Client: The target is a STAS domain-containing protein from Acidobacteriota, possibly just one domain of it. The site spans a helix and nearby strands and loops, and the binder is an antibody Fv.

Target: MPTNITQTINETDGHLILRVEGDMMLEDATLLEKLALEMRSHYGRTVTIDLADLDFMDSESAPILKRLEHEHGFTIEGMQIFLQSAIDSAERKRV

Starting design: VH: QVQLVQSGPEVKKPGTSMKISCKASGFKDNDPAVQWVRQARGQRLEWIGWIIVDFGFTNYAQKFQERVTITRDMSTSTAYMELSSLRSEDTAVYYCAARKLGTTSMQYWGQGTLVTVSS VL: DIQMTQSPSSLSASVGDRVTITCRASQSIYNVVNWYQQKPGRAPKLLIYAANNQQSGVPSRFSGSGSGTDFTLTISSLQPEDFATYYCQQKYYPPETFGQGTKLEIK

Predicted complex (target, then binder):
């Protein structure tokens, strides 16, 4: 399923959300990073990245998401369980 | 110099569609983010939507979402806005406005395009 | 949608006057407000972004203030070229919305 990225609003607190669906490869994660940065520039405030509906993420995308969270300061939801599985799989291959 | 040039005025009948171009020049690195707004005579500005031309990502105001399509042609650095099922209340001056990617303010504006919808 | 209400709707003033225009949002938009100047038949011109940041090339007599719901554009010493309509815009909640405008006229 191709990656689909849409903007929504969290109705509870009014936060802007980038919702990501489908299968994310490195190229899609790179696009997501550029898009999140541009949306922050456009709206003058950050956005939350929501991965709850993401079906798959390759291991090459994990560093991009880590950079988004730790270097650029974006809030990423739904990432911990999904990302942890991808990281665990990639780390076993390194060993 | 940065410049936004819009297509010329249009006169349309209700129920038809219109499509306005906005050609950007003078952006040296990447194509800009382009937003579209309109202004009816004596009325406030009304935001329609925007596109990040480099990525093709669009976002529309819900009022227009069923009738508007914003597209781009990267080879000519041109954004387009198409509004379908035109009504007389769509008569307005339509503006494109742009910023360089990575900046926060829309500092470049097209000259405006008058679209008249008359029955 | 966030309503932006400007006050006053019109204002008459003389060259050299200090002018204050206010804008109120229907709910908190933090500081995510722009101010624009528009002359008849012309596209809007950005003056202030993020409530209090002056756009490059804008004269220092234009300043902005406020946060939350109440915002102000101030022109410290009115010049002949400042007679125009002024709009506020919020960008915090899509769709971006504009105030109804304040027409500033020569007295």
């Amino acid at each position: 399923m191709p990656t689909n990225i849409t903007q929504t609003i969290n109705e509870t607190d009014g936060h802007l959300i980038l919702r990501v669906e489908g299968d994310m490869m490195l190229e899609d994660a790179t696009l997501l990073e550029k898009l999140a940065l541009e949306m922050r520039s456009h709206y003058g405030r950050t956005v939350t990245i929501d991965l709850a509906d993401l079906d798959f993420m390759d291991s090459e995308s994990a560093p991009i998401l880590k950079r988004l969270e730790h270097e650029h300061g974006f809030t990423i939801e739904g990432m911990q369980i999904f990302l942890q599985s991808a990281i665990d799989s990639a780390e076993r291959k390194r060993v | 110099q940065v410049q936004l040039v819009q297509s010329g005025p249009e006169v349309k009948k209700p129920g038809t569609s219109m499509k306005i171009s906005c050609k950007a020049s003078g952006f040296k690195d990447n194509d800009p983010a382009v937003q579209w707004v309109r202004q009816a005579r004596g009325q406030r500005l009304e935001w329609i939507g925007w596109i990040i031309v480099d990525f093709g990502f669009t976002n529309y105001a819900q009022k227009f979402q069923e009738r508007v399509t914003i597209t781009r042609d990267m080879s000519t650095s041109t954004a387009y806005m198409e509004l379908s099922s035109l009504r007389s209340e769509d008569t307005a001056v339509y503006y494109c406005a742009a910023r360089k990617l990575g900046t926060t303010s829309m500092q470049y504006w097209g000259q405006g395009t008058l679209v008249t919808v008359s029955s | 949608d966030i309503q932006m209400t400007q006050s006053p709707s019109s204002l008459s003033a003389s060259v050299g006057d200090r002018v204050t225009i206010t804008c109120r949002a229907s709910q908190s938009i933090y500081n995510v407000v722009n101010w624009y100047q528009q002359k008849p038949g012309r596209a809007p011109k950005l003056l202030i972004y993020a409530a209090n940041n002056q756009q490059s090339g804008v004269p220092s007599r234009f300043s902005g203030s406020g946060s939350g719901t109440d915002f102000t554009l101030t022109i410290s010493s009115l010049q002949p070229e400042d007679f125009a309509t002024y709009y506020c815009q919020q960008k915090y909640y899509p769709p971006e919305t504009f105030g109804q405008g304040t027409k500033l006229e020569i007295k």

Consultant: The structures and binding changes here are computed predictions, not observations. H: and L: mark the binder's heavy and light chains, each numbered sequentially; target residues have no prefix. The incumbent is the best design so far.

Client: In H:R99K+L:Y92F, the original arginine in CDR-H3 salt-bridges E38, hydrogen-bonds to its backbone and rests on H42. The tyrosine in CDR-L3 holds R45 through packing and a backbone hydrogen bond. Is this design predicted to bind more strongly?

Consultant: Yes, it is predicted to bind far more strongly and becomes the incumbent. H:K99 keeps the salt bridge and packing but trades the backbone bond for one to H42. L:F92 keeps R45 and adds G14. The fit may be closer, though neither replacement can take the credit alone.

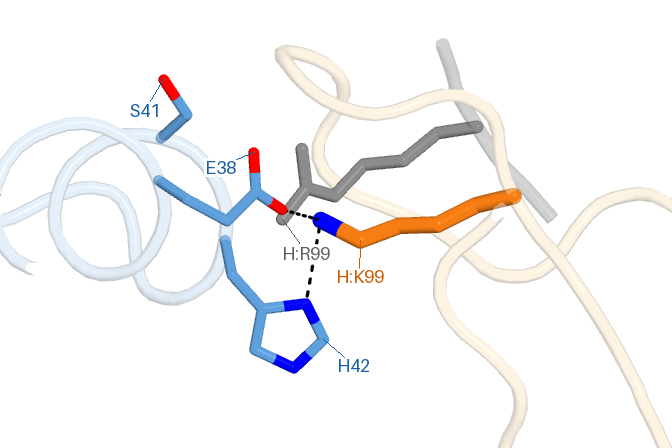
H:R99K beside E38, S41 and H42, with the old side chain gray, the new one orange and target residues blue. Dashes in these pictures mark polar contacts in a single prediction; the text counts only contacts that most of the models share.

Client: L:K91L replaces a lysine that leans on H42 and hydrogen-bonds to its backbone. Does it gain or lose affinity?

Consultant: It loses a great deal of predicted affinity. No reliable binding arrangement emerges, perhaps because leucine's side chain cannot donate that bond.

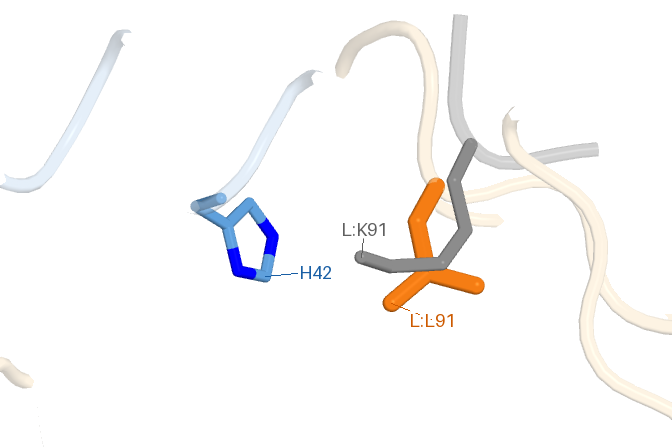
L:K91L next to H42.

Client: L:P94L replaces a proline nestled against I9 and Y43. In what direction, if any, would binding move?

Consultant: Downward, by prediction. Leucine keeps Y43 but exchanges I9 for Q7. Proline's compact, rigid ring probably shapes the loop better for this surface.

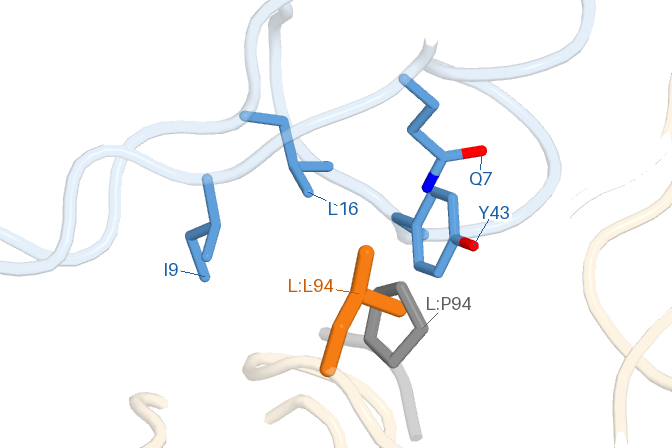
L:P94L among Q7, I9, L16 and Y43.

Client: H:D54S changes a CDR-H2 aspartate with no lasting target contact. Is stronger binding predicted?

Consultant: No, predicted binding is comparable, so the incumbent stays. Serine finds no steady partner either, which may explain the indifference.

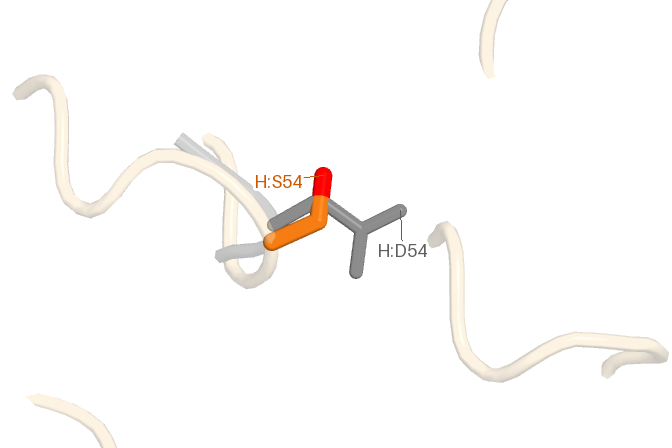
H:D54S, with no target residue near enough to draw.

Client: H:G102T replaces a glycine whose backbone hydrogen-bonds to E38. Is affinity gained or lost?

Consultant: Computed affinity falls sharply. The antibody has no dependable placement; a branched side chain may crowd the helix or distort the loop.

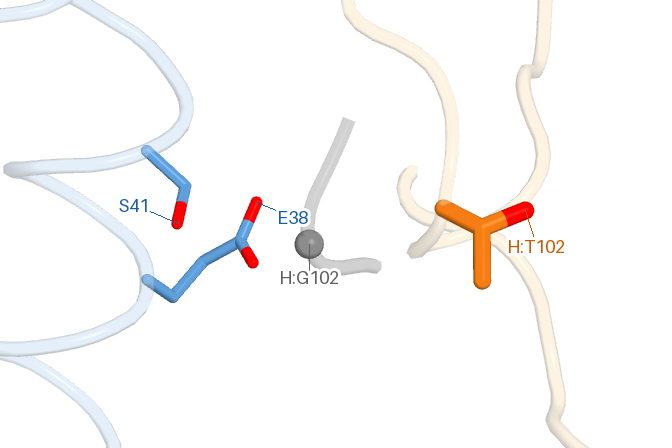
H:G102T laid onto the incumbent's pose, near E38 and S41.

Client: H:F57D removes a ring lying across I5, T6, Q7 and L35. Which way would binding go?

Consultant: Far downward in the prediction, with the complex left uncertain. Aspartate probably puts a charge where strand and helix favor a nonpolar cover.

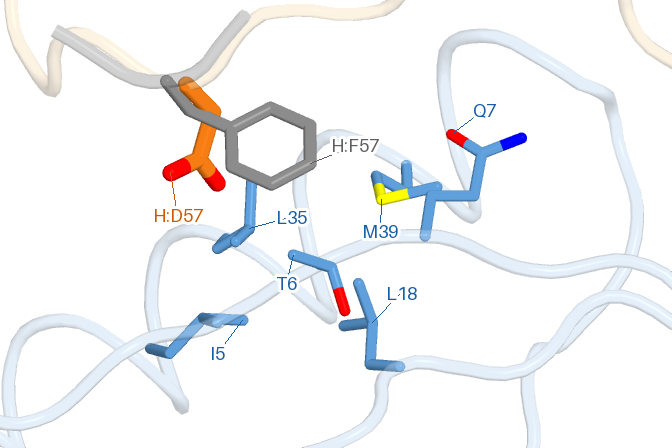
H:F57D laid onto the incumbent's pose, near I5, T6, Q7 and L35.

Client: In L:Y93L+L:E96M, the tyrosine rests on I9 and G14, and the glutamate hydrogen-bonds to H42. Is tighter binding expected?

Consultant: No, much weaker binding is expected, and the geometry is unreliable. Losing the ring, the hydrogen bond or both could be responsible.

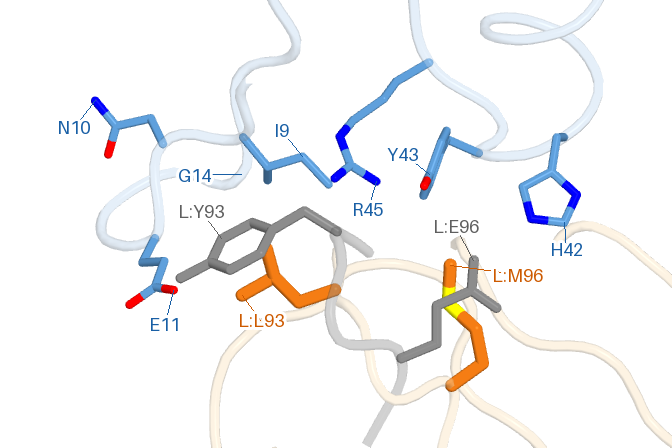
L:Y93L+L:E96M with I9, G14, H42 and Y43.

Client: H:T103I changes a threonine that only grazes E38, S41 and H42. Does affinity rise or fall?

Consultant: Predicted affinity falls. Isoleucine remains just as peripheral, while H:K99 loses its hydrogen bond to H42 and H:W50 gains one to Y43. These contacts do not clearly explain the decline.

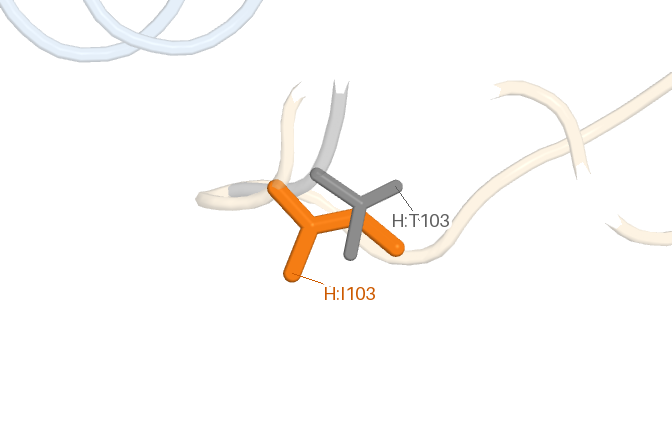
H:T103I, with no target residue within drawing range.

Client: In H:F55V+L:K91L, the phenylalanine covers L31, K34 and L35, and the lysine contacts H42 and bonds to its backbone. Where would binding move?

Consultant: Downward, as modelled. Valine retains L31 and K34, while leucine merely brushes H42 and Y43. The missing lysine bond is a plausible cause, since L:K91L also fares poorly alone.

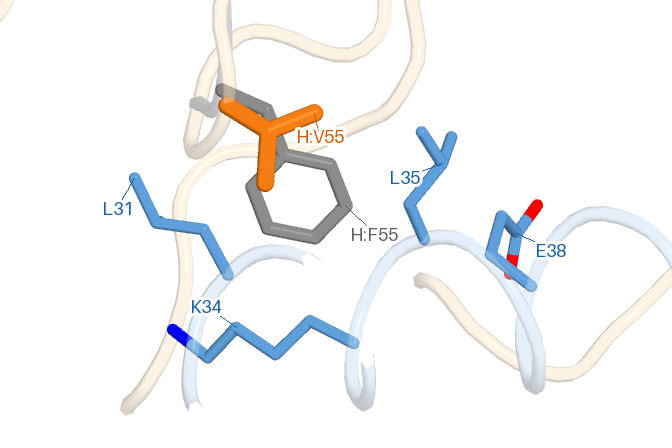
H:F55V from the paired design, with L31, K34, L35 and E38.

Client: H:G102I+L:F92L changes the glycine bonded to E38 and the phenylalanine against G14 and R45. Is it predicted to bind more strongly?

Consultant: No, it is predicted to bind far more weakly, without a trustworthy arrangement. The resemblance to H:G102T suggests the glycine matters, but the leucine may contribute too.

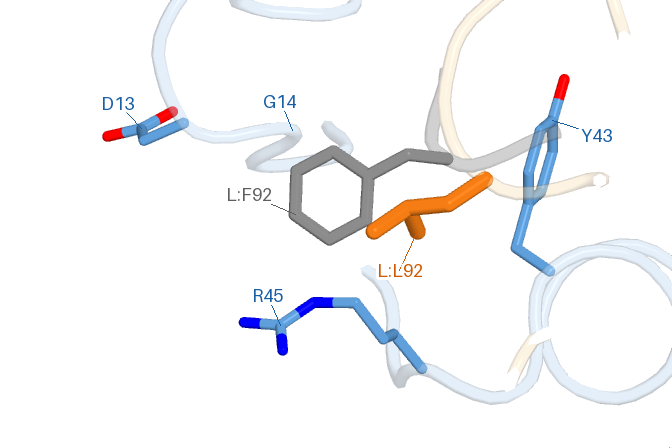
L:F92L near D13, G14, Y43 and R45.

Client: H:K99N+L:E96S replaces two hydrogen-bond partners of H42, the lysine also pairing with E38. Gain or loss?

Consultant: A large predicted loss, with no settled placement. Shorter, neutral side chains cannot keep the salt bridge and may fall short of H42, though their separate effects are unknown.

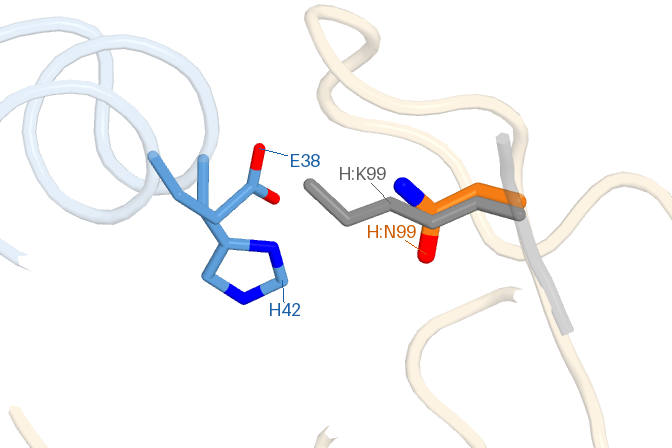
H:K99N laid onto the incumbent's pose, beside E38 and H42.

Client: L:Y93K replaces the tyrosine lying on I9 and G14. In what direction would that take binding?

Consultant: Downward, the prediction says. Lysine keeps I9 and forms a salt bridge with E11, but loses G14. The charge pair apparently does not repay the ring's packing.

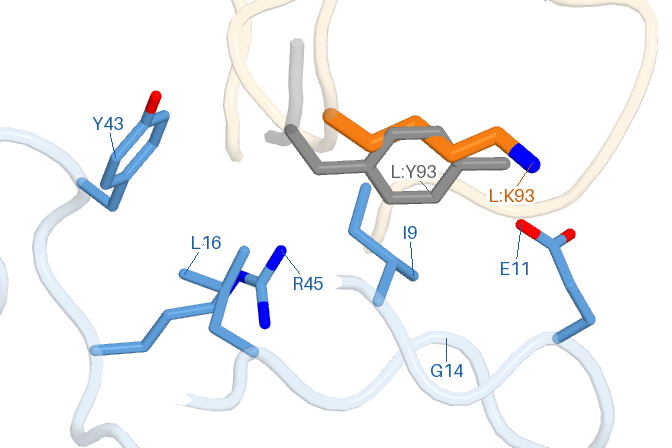
L:Y93K with I9, E11 and G14.

Client: L:F92E changes the phenylalanine that touches G14 and R45 and bonds to R45 through its backbone. Is stronger binding expected?

Consultant: No, weaker binding is expected. Glutamate keeps both R45 contacts but gives up G14 and forms no salt bridge. An aromatic face seems more useful here than an opposite charge.

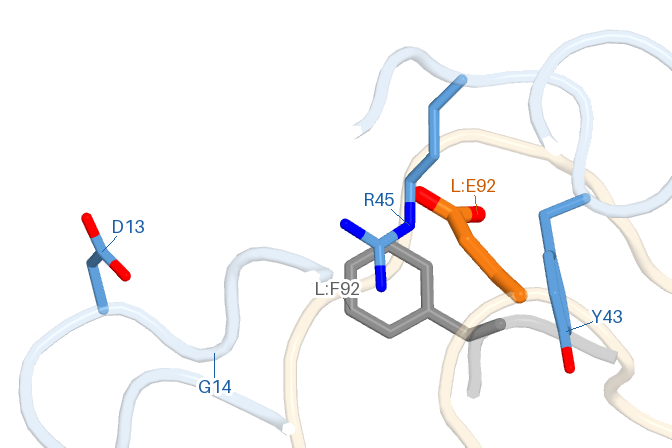
L:F92E beside D13, G14, Y43 and R45.

Client: H:F55V alone replaces the ring over L31, K34 and L35. Does it gain or lose affinity?

Consultant: It gains predicted affinity and becomes the incumbent. Valine keeps L31 and K34 but releases L35. H:D54 now salt-bridges K34, and L:E96 hydrogen-bonds to Y43, so the smaller residue may let the interface resettle. This points to L:K91L as the liability in the earlier pair.

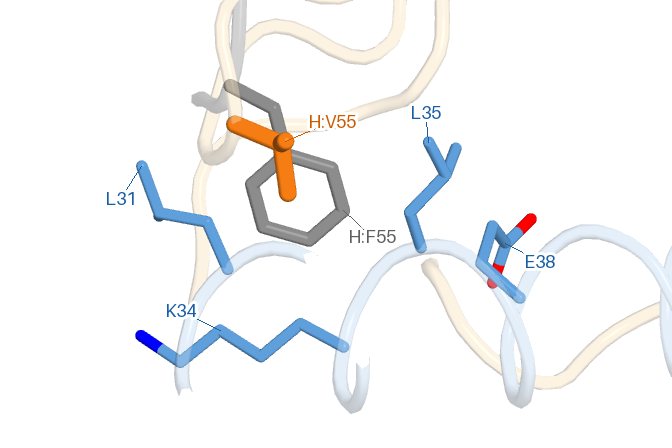
H:F55V against L31, K34, L35 and E38.

Client: H:M106T replaces a CDR-H3 methionine that scarcely reaches H42. Would binding move at all?

Consultant: Steeply downward, by prediction. Threonine makes no persistent contact, and hydrogen bonds vanish from H:K99 and L:K91 to H42, and from L:E96 to Y43. Methionine probably supports those side chains from behind.

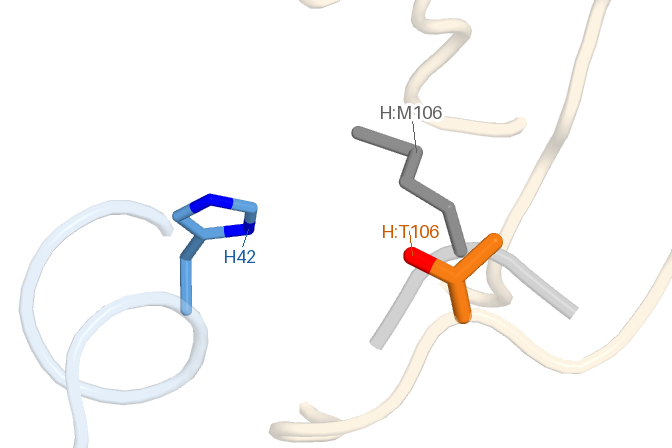
H:M106T near H42.

Client: L:V32Y changes a CDR-L1 valine that just skims Y43. Is it predicted to bind more strongly?

Consultant: Yes, predicted binding strengthens, and this design becomes the incumbent. Tyrosine reaches the target loop at G44 and R45. That packing seems to outweigh losses elsewhere, including the H:D54 salt bridge and the H:K99 hydrogen bond to H42.

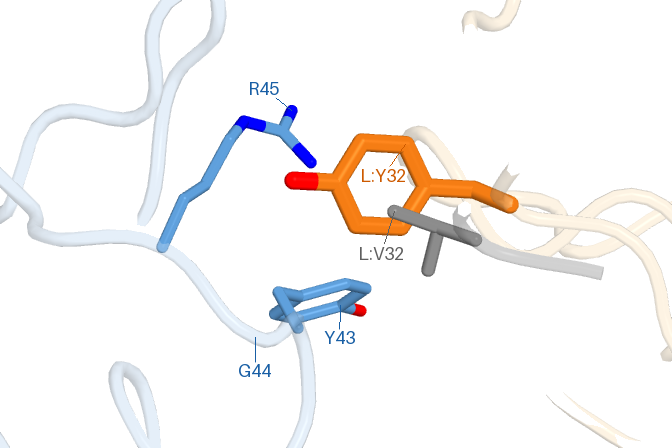
L:V32Y with Y43, G44 and R45.

Client: Which design is best overall?

Consultant: The one carrying H:F55V+H:R99K+L:V32Y+L:Y92F. It is predicted to bind far better than the start, with a confidently modelled interface.

Its sequence: VH: QVQLVQSGPEVKKPGTSMKISCKASGFKDNDPAVQWVRQARGQRLEWIGWIIVDVGFTNYAQKFQERVTITRDMSTSTAYMELSSLRSEDTAVYYCAAKKLGTTSMQYWGQGTLVTVSS VL: DIQMTQSPSSLSASVGDRVTITCRASQSIYNYVNWYQQKPGRAPKLLIYAANNQQSGVPSRFSGSGSGTDFTLTISSLQPEDFATYYCQQKFYPPETFGQGTKLEIK

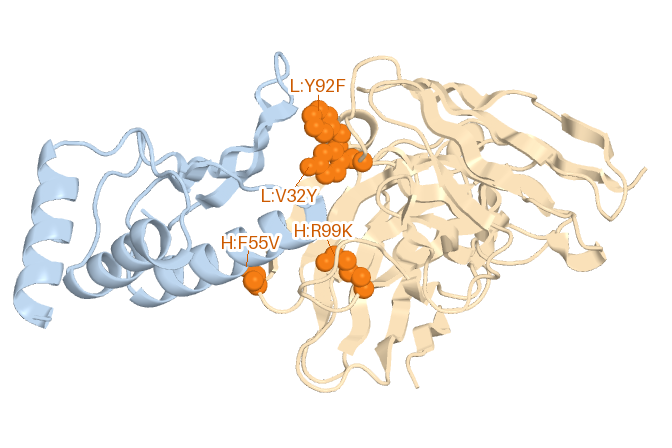
The whole final complex, with the target pale blue, the binder pale orange and side chains that differ from the start as orange spheres.

Client: What does this target want from a binder?

Consultant: The predictions favor a polar center around E38 and H42. Lysine at H:99 pairs with E38, glycine at H:102 offers it a backbone bond, and L:K91 and L:E96 hydrogen-bond to H42, probably braced by H:M106. H:W50, H:I52 and H:L101 pack along this helix and H:N59 bonds to Q7, though no design varies them.

Around that center they favor fitted packing: phenylalanine at H:57 between strand and helix, the smaller valine at H:55, proline at L:94, and aromatic rings at L:32, L:92 and L:93, together covering I9, G14, G44 and R45. They argue against putting charges in place of the rings at H:57, L:92 or L:93, enlarging H:G102 or H:T103, stripping H42 of its polar partners, or shortening H:M106 just because it hardly meets the target.